An arginine surrounded by acidic side chains and hydrophobic patches marks this site on the cell division protein ZapC from Idiomarina loihiensis. The binder is an antibody Fv, numbered sequentially along each chain. All structures and binding outcomes here are computed predictions, not experimental measurements.

Target: MESESHWLWLFNTESGKLSVKLSDTDVFDTPYKPSQLVNIHFNEQMMDIEDATTFQIVSETLEAYPADKMPCAPQNAALNATAWCRFGRPQMPQSWHFQKSDISEWPLERRLCELNSGFDQGLFLILDTDDEFATCLLLSEGMQLSAIKSLRQYHVIKVTLNRLLPATVDLALSAQSNWGQQLA

Starting design: VH: QVQLVQSGAEVKKPGASVKLSCKASGYTFTEYYINWVRQAPGKGLEWIARIYPGSGSTYYNEKFKGRATLTADKSTSTAYMQLSSLRSEDTAVYFCARDTPAYWLKGYFDYWGQGTTVTVSS VL: DIVMTQSPSSLSASVGDRVTITCKASQGISSYVAWYQQKPGKAPKALIYSASTLQSGVPDRFTGSGSGTDFTLTISSLQPEDFADYFCQQHNSYPLTFGGGTKVEIK

In silico complex, binder last:
Amino acid sequence: MESESHWLWLFNTESGKLSVKLSDTDVFDTPYKPSQLVNIHFNEQMMDIEDATTFQIVSETLEAYPADKMPCAPQNAALNATAWCRFGRPQMPQSWHFQKSDISEWPLERRLCELNSGFDQGLFLILDTDDEFATCLLLSEGMQLSAIKSLRQYHVIKVTLNRLLPATVDLALSAQSNWGQQLA
Amino acid sequence: QVQLVQSGAEVKKPGASVKLSCKASGYTFTEYYINWVRQAPGKGLEWIARIYPGSGSTYYNEKFKGRATLTADKSTSTAYMQLSSLRSEDTAVYFCARDTPAYWLKGYFDYWGQGTTVTVSS
Amino acid sequence: DIVMTQSPSSLSASVGDRVTITCKASQGISSYVAWYQQKPGKAPKALIYSASTLQSGVPDRFTGSGSGTDFTLTISSLQPEDFADYFCQQHNSYPLTFGGGTKVEIK
Repeated sequence: MESESHWLWLFNTESGKLSVKLSDTDVFDTPYKPSQLVNIHFNEQMMDIEDATTFQIVSETLEAYPADKMPCAPQNAALNATAWCRFGRPQMPQSWHFQKSDISEWPLERRLCELNSGFDQGLFLILDTDDEFATCLLLSEGMQLSAIKSLRQYHVIKVTLNRLLPATVDLALSAQSNWGQQLA
Repeated sequence: QVQLVQSGAEVKKPGASVKLSCKASGYTFTEYYINWVRQAPGKGLEWIARIYPGSGSTYYNEKFKGRATLTADKSTSTAYMQLSSLRSEDTAVYFCARDTPAYWLKGYFDYWGQGTTVTVSS
Repeated sequence: DIVMTQSPSSLSASVGDRVTITCKASQGISSYVAWYQQKPGKAPKALIYSASTLQSGVPDRFTGSGSGTDFTLTISSLQPEDFADYFCQQHNSYPLTFGGGTKVEIK
């Protein structure tokens, strides 16, 4: 798991499956359909330095959280995040699924967020932000969006910044470190 | 082949303003952030602000908010920084620097301009 | 603001020496660290990003390591062109902040 230099992207044109070959015996399957992907015209392709860097920094960002507070293994989230960053089709915003928040700006250091559909509230990894939107990957094992629609784990949705909520795990960690212990 | 070429040296009196330019070439100007960083003589580096030329979105170090203004001209691929109410402490070399487009590397500067010396003296 | 405490502030070394420069963040920043080299009168040059990833065109005698709060830049066998100032920089949070620098001088 520490040596990304030998990892390969695999794409099976018959099944439409995007995967990472981690070793001769270990293959990680992403959950993405071909309709969600771009630039998939290959059978086998080396991960480049940008892919390896994305995997490393996402893994280390998530590993900073206690394992019992995370709904998924950091490495699985990082592999899917890396795959989406490389091959994910640009998303149209789908903010209507989610309740508005009072957030007008999102600080760079907050790499996790939560979204509330009114039916469910899920934990997300932020894959990208700009001045209007955030692209979010679901870390929770699933999230009901409406009476008839759900978002599956590791699937990606784009929303306006005013849908983002602070992650509960970040608020809990901030509260632990704040009062009377670590302030100058 | 990425290049950031900055305007020439400036000498200013306290209380004046200066406007520095940074002309980009060799890449798509609207797809990368431009940051401004300064270095006083014999000192370390200090981040001032950044602009996304694609949208004009800016974000400023609180220390410079109200004095620094970043703009960009997409038609000439040129970023600008204006610094007002100059003081002797503003004497420094001012660099522009390109921020990579990858979200996870935001704030990492892969290419730097040659720097513009600004001298503020009475 | 995240304070990056860099040490030593200067060191003297000979060609062929192994040099280690450290940088400590005032709070956890995962691997959001870059390293730059700056020669007198020149702009900084990018060496390492994401704590350990070597920028294209940088010799492999440069290595970066660390995560969390403690980071190191190592030059495994110092060359004449490596006598310069070195800076760490965090890109976890705005404002972006730099270490105070380390001057590497010829002995």

That arginine, target Arg111, lies against heavy-chain Trp104 and light-chain Tyr32. Each mutant is compared with the parent sequence, meaning the best design so far.

What does heavy-chain Ser55Arg + Tyr108Trp do? Ser55, in CDR-H2, hydrogen bonds to target Asp131, while Tyr108, in CDR-H3, makes no lasting contact.

Result: Predicted affinity falls sharply. Arg55 forms a salt bridge with target Asp130 but sits near target Lys158, and heavy-chain Lys106 loses its hold on target Leu108 and Thr129. Charge repulsion and a disturbed CDR-H3 may outweigh the new bridge, though neither mutation is tested alone.

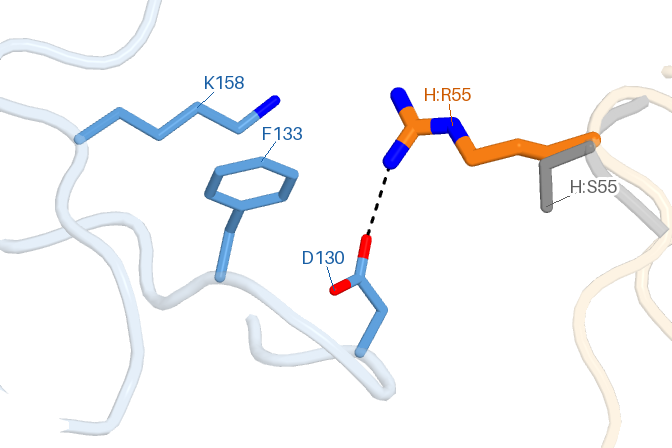
Heavy-chain Ser55Arg, with the old side chain in gray, the new one in orange, and target Asp130, Phe133 and Lys158 in blue. Each close-up shows one of several predicted models, with close polar atoms joined by dashes; the text counts only contacts that most of the models share.

How does light-chain Ser50Ala + Thr53Tyr fare? In CDR-L2, the Ser50 backbone hydrogen bonds to target Gln56, and Thr53 to the target's own Thr53.

Result: The calculation strongly disfavors it. Ala50 rests against target Ile57 and Tyr53 against target Gln56, but the binder shifts and further light-chain hydrogen bonds disappear. Tyrosine may be too bulky beside this helix.

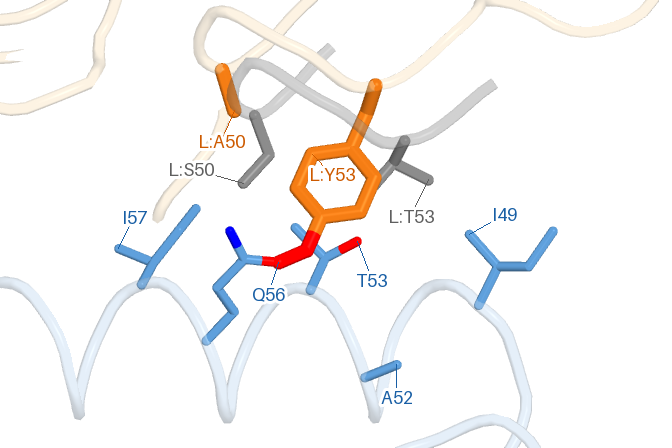
Light-chain Ser50Ala + Thr53Tyr beside target Thr53, Gln56 and Ile57.

What follows from heavy-chain Lys106Arg + light-chain Lys24Gln? Lys106, in CDR-H3, touches target Leu108 and hydrogen bonds to the target Thr129 backbone. Lys24, in CDR-L1, has no stable contact.

Result: Predicted binding is slightly improved, and this becomes the parent sequence. Arg106 keeps the backbone bond and adds a salt bridge to target Asp128. Its broad guanidinium group can serve both partners, a likelier source of the gain than Gln24, which stays off the interface.

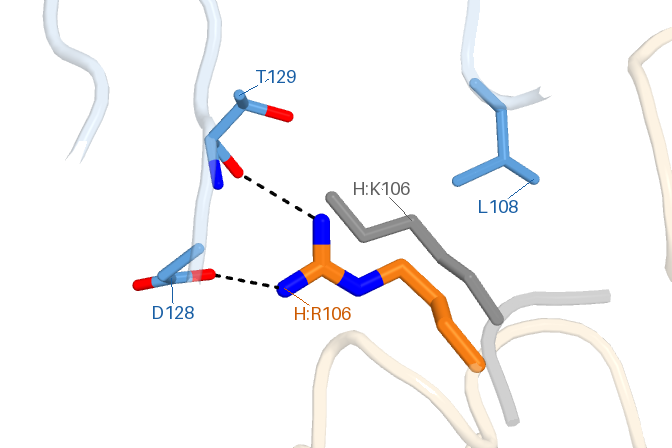
Heavy-chain Lys106Arg with target Leu108, Asp128 and Thr129.

What about heavy-chain Pro101Arg + Arg106Lys + light-chain Gln24Lys? Pro101, in CDR-H3, has no steady partner. The other two mutations restore the starting lysines, removing the arginine that pairs with target Asp128.

Result: This mutant is expected to reduce affinity greatly. Arg101 finds no partner, and Lys106 bonds to target Thr129 without the salt bridge. Restoring the lysines should cost little, so the proline may be important for loop shape.

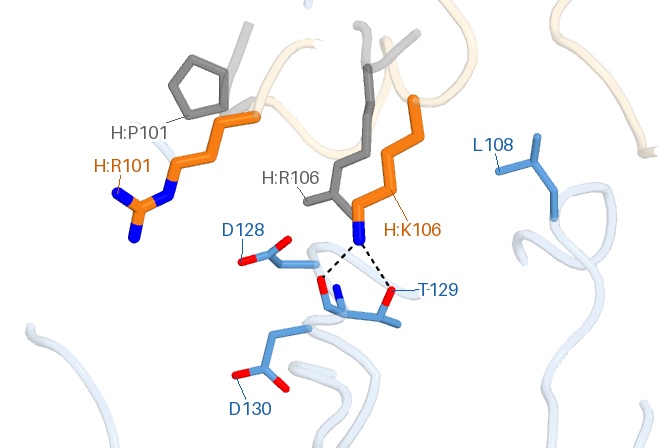
Heavy-chain Pro101Arg + Arg106Lys with target Leu108, Asp128, Thr129 and Asp130.

How does heavy-chain Leu105Phe + Arg106Lys + light-chain Gln24Lys compare? Alongside the same reversions, it replaces a CDR-H3 leucine lying against target Glu50 and Thr53.

Result: Predicted binding is much reduced, and the binder cannot be placed reliably. A rigid aromatic ring plausibly fits the helix surface less well than leucine.

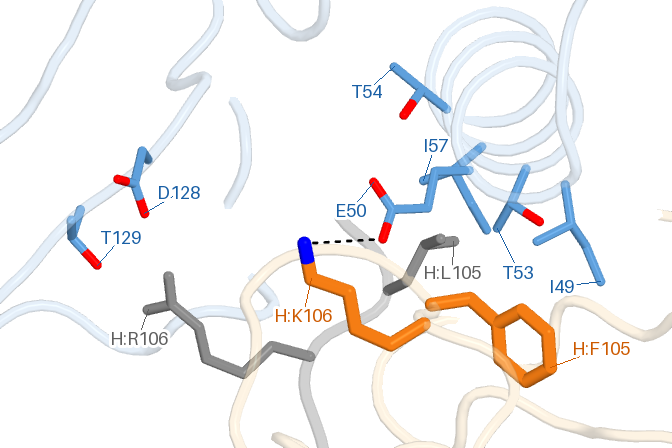
Heavy-chain Leu105Phe + Arg106Lys with target Glu50, Thr53, Asp128 and Thr129.

What happens with heavy-chain Asp99Glu + Arg106Lys + light-chain Gln24Lys? The lysines return again, and Asp99, at the base of CDR-H3, has no persistent target contact.

Result: Predicted affinity drops steeply, with no dependable binding arrangement. Contacts cannot explain this, but even a slightly longer acid might upset the loop's base.

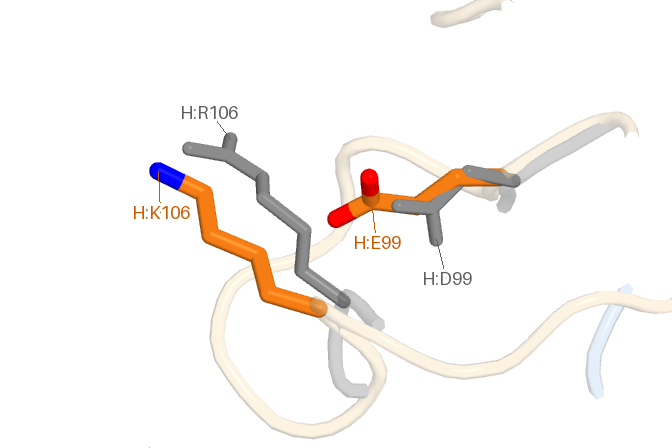
Heavy-chain Asp99Glu + Arg106Lys, with no target residue near enough to draw.

What does heavy-chain Arg106Lys + Gly107Ala + light-chain Gln24Lys do? Gly107 does not engage the target but adjoins Arg106, the partner of target Asp128 and Thr129.

Result: The mutant is heavily disfavored by the calculation. Ala107 only grazes target Leu108, and Lys106 merely brushes its neighbors on the target. The loop may need glycine's small size or backbone freedom to position residue 106.

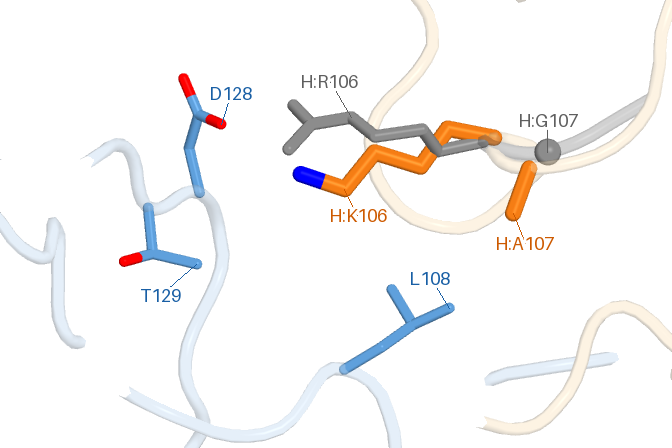
Heavy-chain Arg106Lys + Gly107Ala near target Leu108, Asp128 and Thr129.

And heavy-chain Thr100Ser + Arg106Lys + light-chain Gln24Lys? Here the reversions accompany removal of a methyl group from a CDR-H3 residue with no regular target contact.

Result: Predicted binding is reduced. Lys106 bonds to target Thr129 and the light chain gains hydrogen bonds, but the bridge to target Asp128 is gone and heavy-chain Trp104 loses target Thr61. Threonine's branching may help brace the loop.

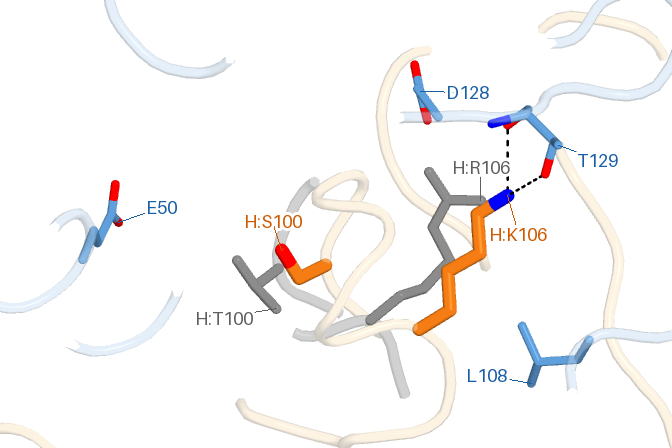
Heavy-chain Thr100Ser + Arg106Lys with target Glu50, Leu108, Asp128 and Thr129.

What comes of light-chain Leu96Tyr? Leu96, in CDR-L3, makes no sustained contact with the target.

Result: Predicted affinity rises, and Tyr96 joins the parent sequence. It packs against target Leu108, while target Arg111 gains hydrogen bonds with light-chain Tyr32 and the heavy-chain Tyr103 backbone and loses its bond to light-chain Asn92. The larger ring probably fills space that leucine leaves open.

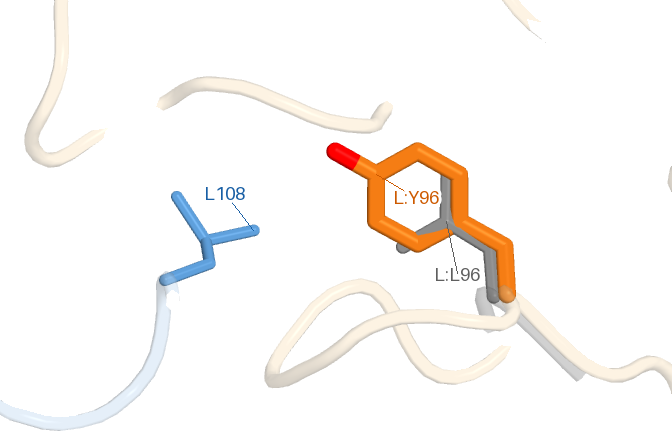
Light-chain Leu96Tyr beside target Leu108.

How does heavy-chain Arg106Tyr + light-chain Gln24Lys + Tyr96Leu fare? Arg106 holds target Asp128 and Thr129, Tyr96 touches target Leu108, and Gln24 has no partner.

Result: Predicted affinity falls far, and no trustworthy complex emerges. This mutant differs from the starting design only at heavy-chain 106, suggesting that tyrosine cannot replace a flexible, positive side chain there.

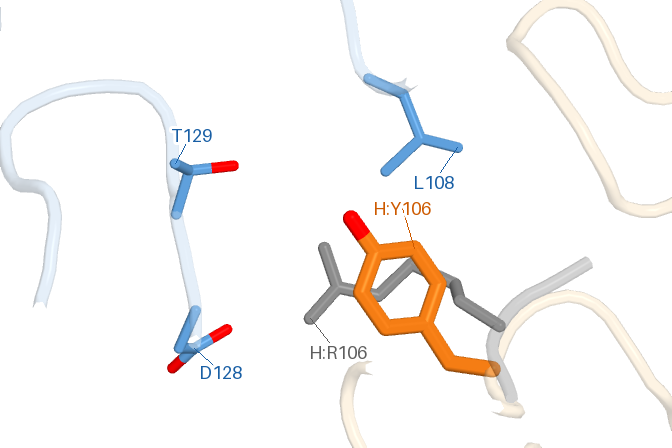
Heavy-chain Arg106Tyr with target Leu108, Asp128 and Thr129.

What about heavy-chain Tyr52Lys + Ser57Tyr + Ala102Arg? Ser57, in CDR-H2, touches and hydrogen bonds to target Asp131. Neither Tyr52 in that loop nor Ala102 in CDR-H3 has a lasting contact.

Result: The set is expected to enhance affinity slightly and is carried forward. Arg102 forms salt bridges with target Glu50 and Asp51, Tyr57 rests on target Asp131 and bonds to Glu132, and Lys52 stays unengaged. Target Arg86, close to Arg102, may offset some of the attraction. No single mutation can be credited.

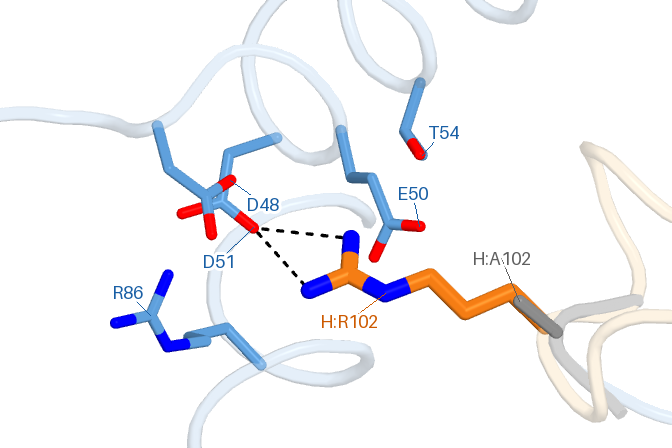
Heavy-chain Ala102Arg among target Asp48, Glu50, Asp51, Thr54 and Arg86.

What does heavy-chain Ser55Arg + Lys65Gln + Tyr108Trp do? In this parent sequence, none of these residues, including framework Lys65, steadily touches the target.

Result: Predicted binding is essentially unchanged, so the parent sequence stays. Arg55 now pairs with target Glu132 without net benefit. The earlier large loss with Ser55Arg + Tyr108Trp seems to depend on context, perhaps because Ser55 now has no bond to lose and Arg55 avoids target Lys158.

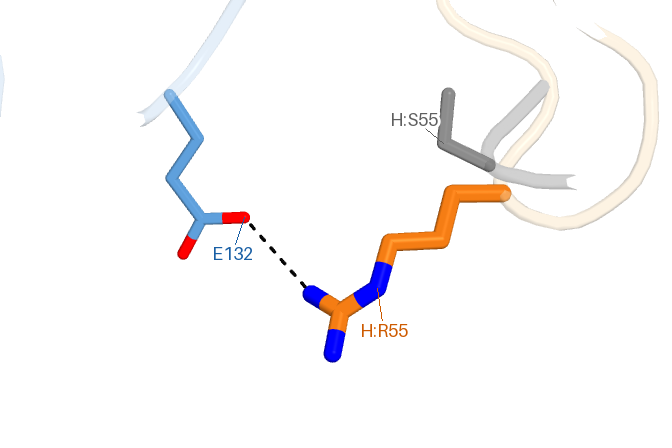
Heavy-chain Ser55Arg beside target Glu132.

What happens with heavy-chain Leu105Asp? The leucine lies against target Glu50 and Thr53.

Result: Predicted binding is greatly reduced. Asp105 hardly reaches the helix, and heavy-chain Trp104 loses its hydrogen bond to the target Ile126 backbone. A short acid probably sacrifices packing and repels target Glu50. Together with the phenylalanine mutant, this suggests that both shape and hydrophobicity matter.

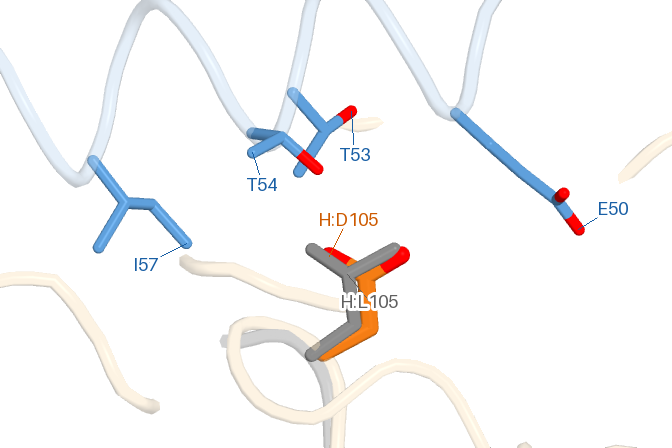
Heavy-chain Leu105Asp with target Glu50, Thr53, Thr54 and Ile57.

How does heavy-chain Tyr103Ile compare? This CDR-H3 tyrosine hydrogen bonds to the target Leu108 backbone and nestles among target Leu108, Arg111, Ile126, Leu127 and Asp128.

Result: The calculation disfavors it. Ile103 touches target Leu108, Asp128 and Thr129 but no longer Ile126 or Leu127, and heavy-chain Arg106 loses its salt bridge. Isoleucine apparently lacks the reach and the hydroxyl needed to span loop and strand.

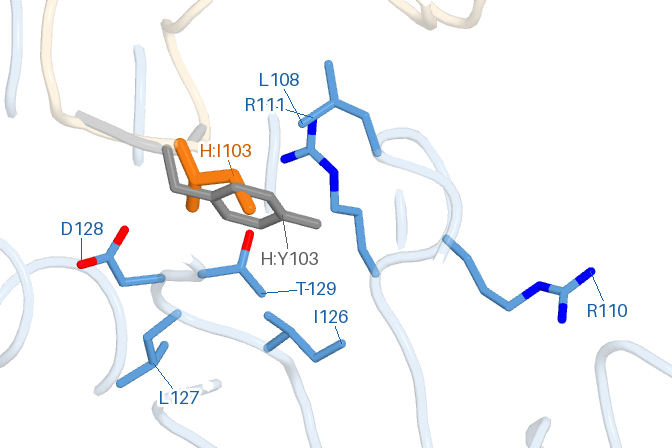
Heavy-chain Tyr103Ile with target Leu108, Arg111 and Ile126 through Thr129.

The best design overall carries heavy-chain Tyr52Lys + Ser57Tyr + Ala102Arg + Lys106Arg and light-chain Lys24Gln + Leu96Tyr. Its predicted binding is much improved over the start, and its interface is modelled with confidence.

Final design: VH: QVQLVQSGAEVKKPGASVKLSCKASGYTFTEYYINWVRQAPGKGLEWIARIKPGSGYTYYNEKFKGRATLTADKSTSTAYMQLSSLRSEDTAVYFCARDTPRYWLRGYFDYWGQGTTVTVSS VL: DIVMTQSPSSLSASVGDRVTITCQASQGISSYVAWYQQKPGKAPKALIYSASTLQSGVPDRFTGSGSGTDFTLTISSLQPEDFADYFCQQHNSYPYTFGGGTKVEIK

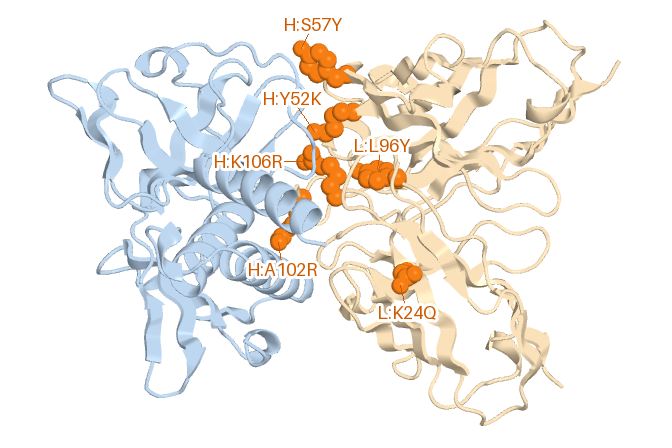
The final complex, with the target in pale blue, the binder in pale orange, and side chains that differ from the start as orange spheres.

Against this target, the predictions favor an interface centered on heavy-chain CDR-H3. Aromatic Tyr103 and Trp104 cover target Arg111 and the strand around Leu127, while aliphatic Leu105 meets the helix. Positive side chains flank them, with Arg106 facing target Asp128 and, on less direct evidence, Arg102 facing target Glu50 and Asp51. Tyrosines suit the edges: light-chain 96 on target Leu108, light-chain 32 on target Arg111, and heavy-chain 57 by target Asp131 and Glu132.

The predictions disfavor isoleucine at heavy-chain 103, aspartate or phenylalanine at 105, tyrosine at 106, and the bulkier CDR-L2 tried here. They also favor keeping heavy-chain Asp99, Thr100, Pro101 and Gly107, which probably shape the loop that makes the contacts. Even on this acidic surface, an extra salt bridge does not guarantee higher predicted affinity.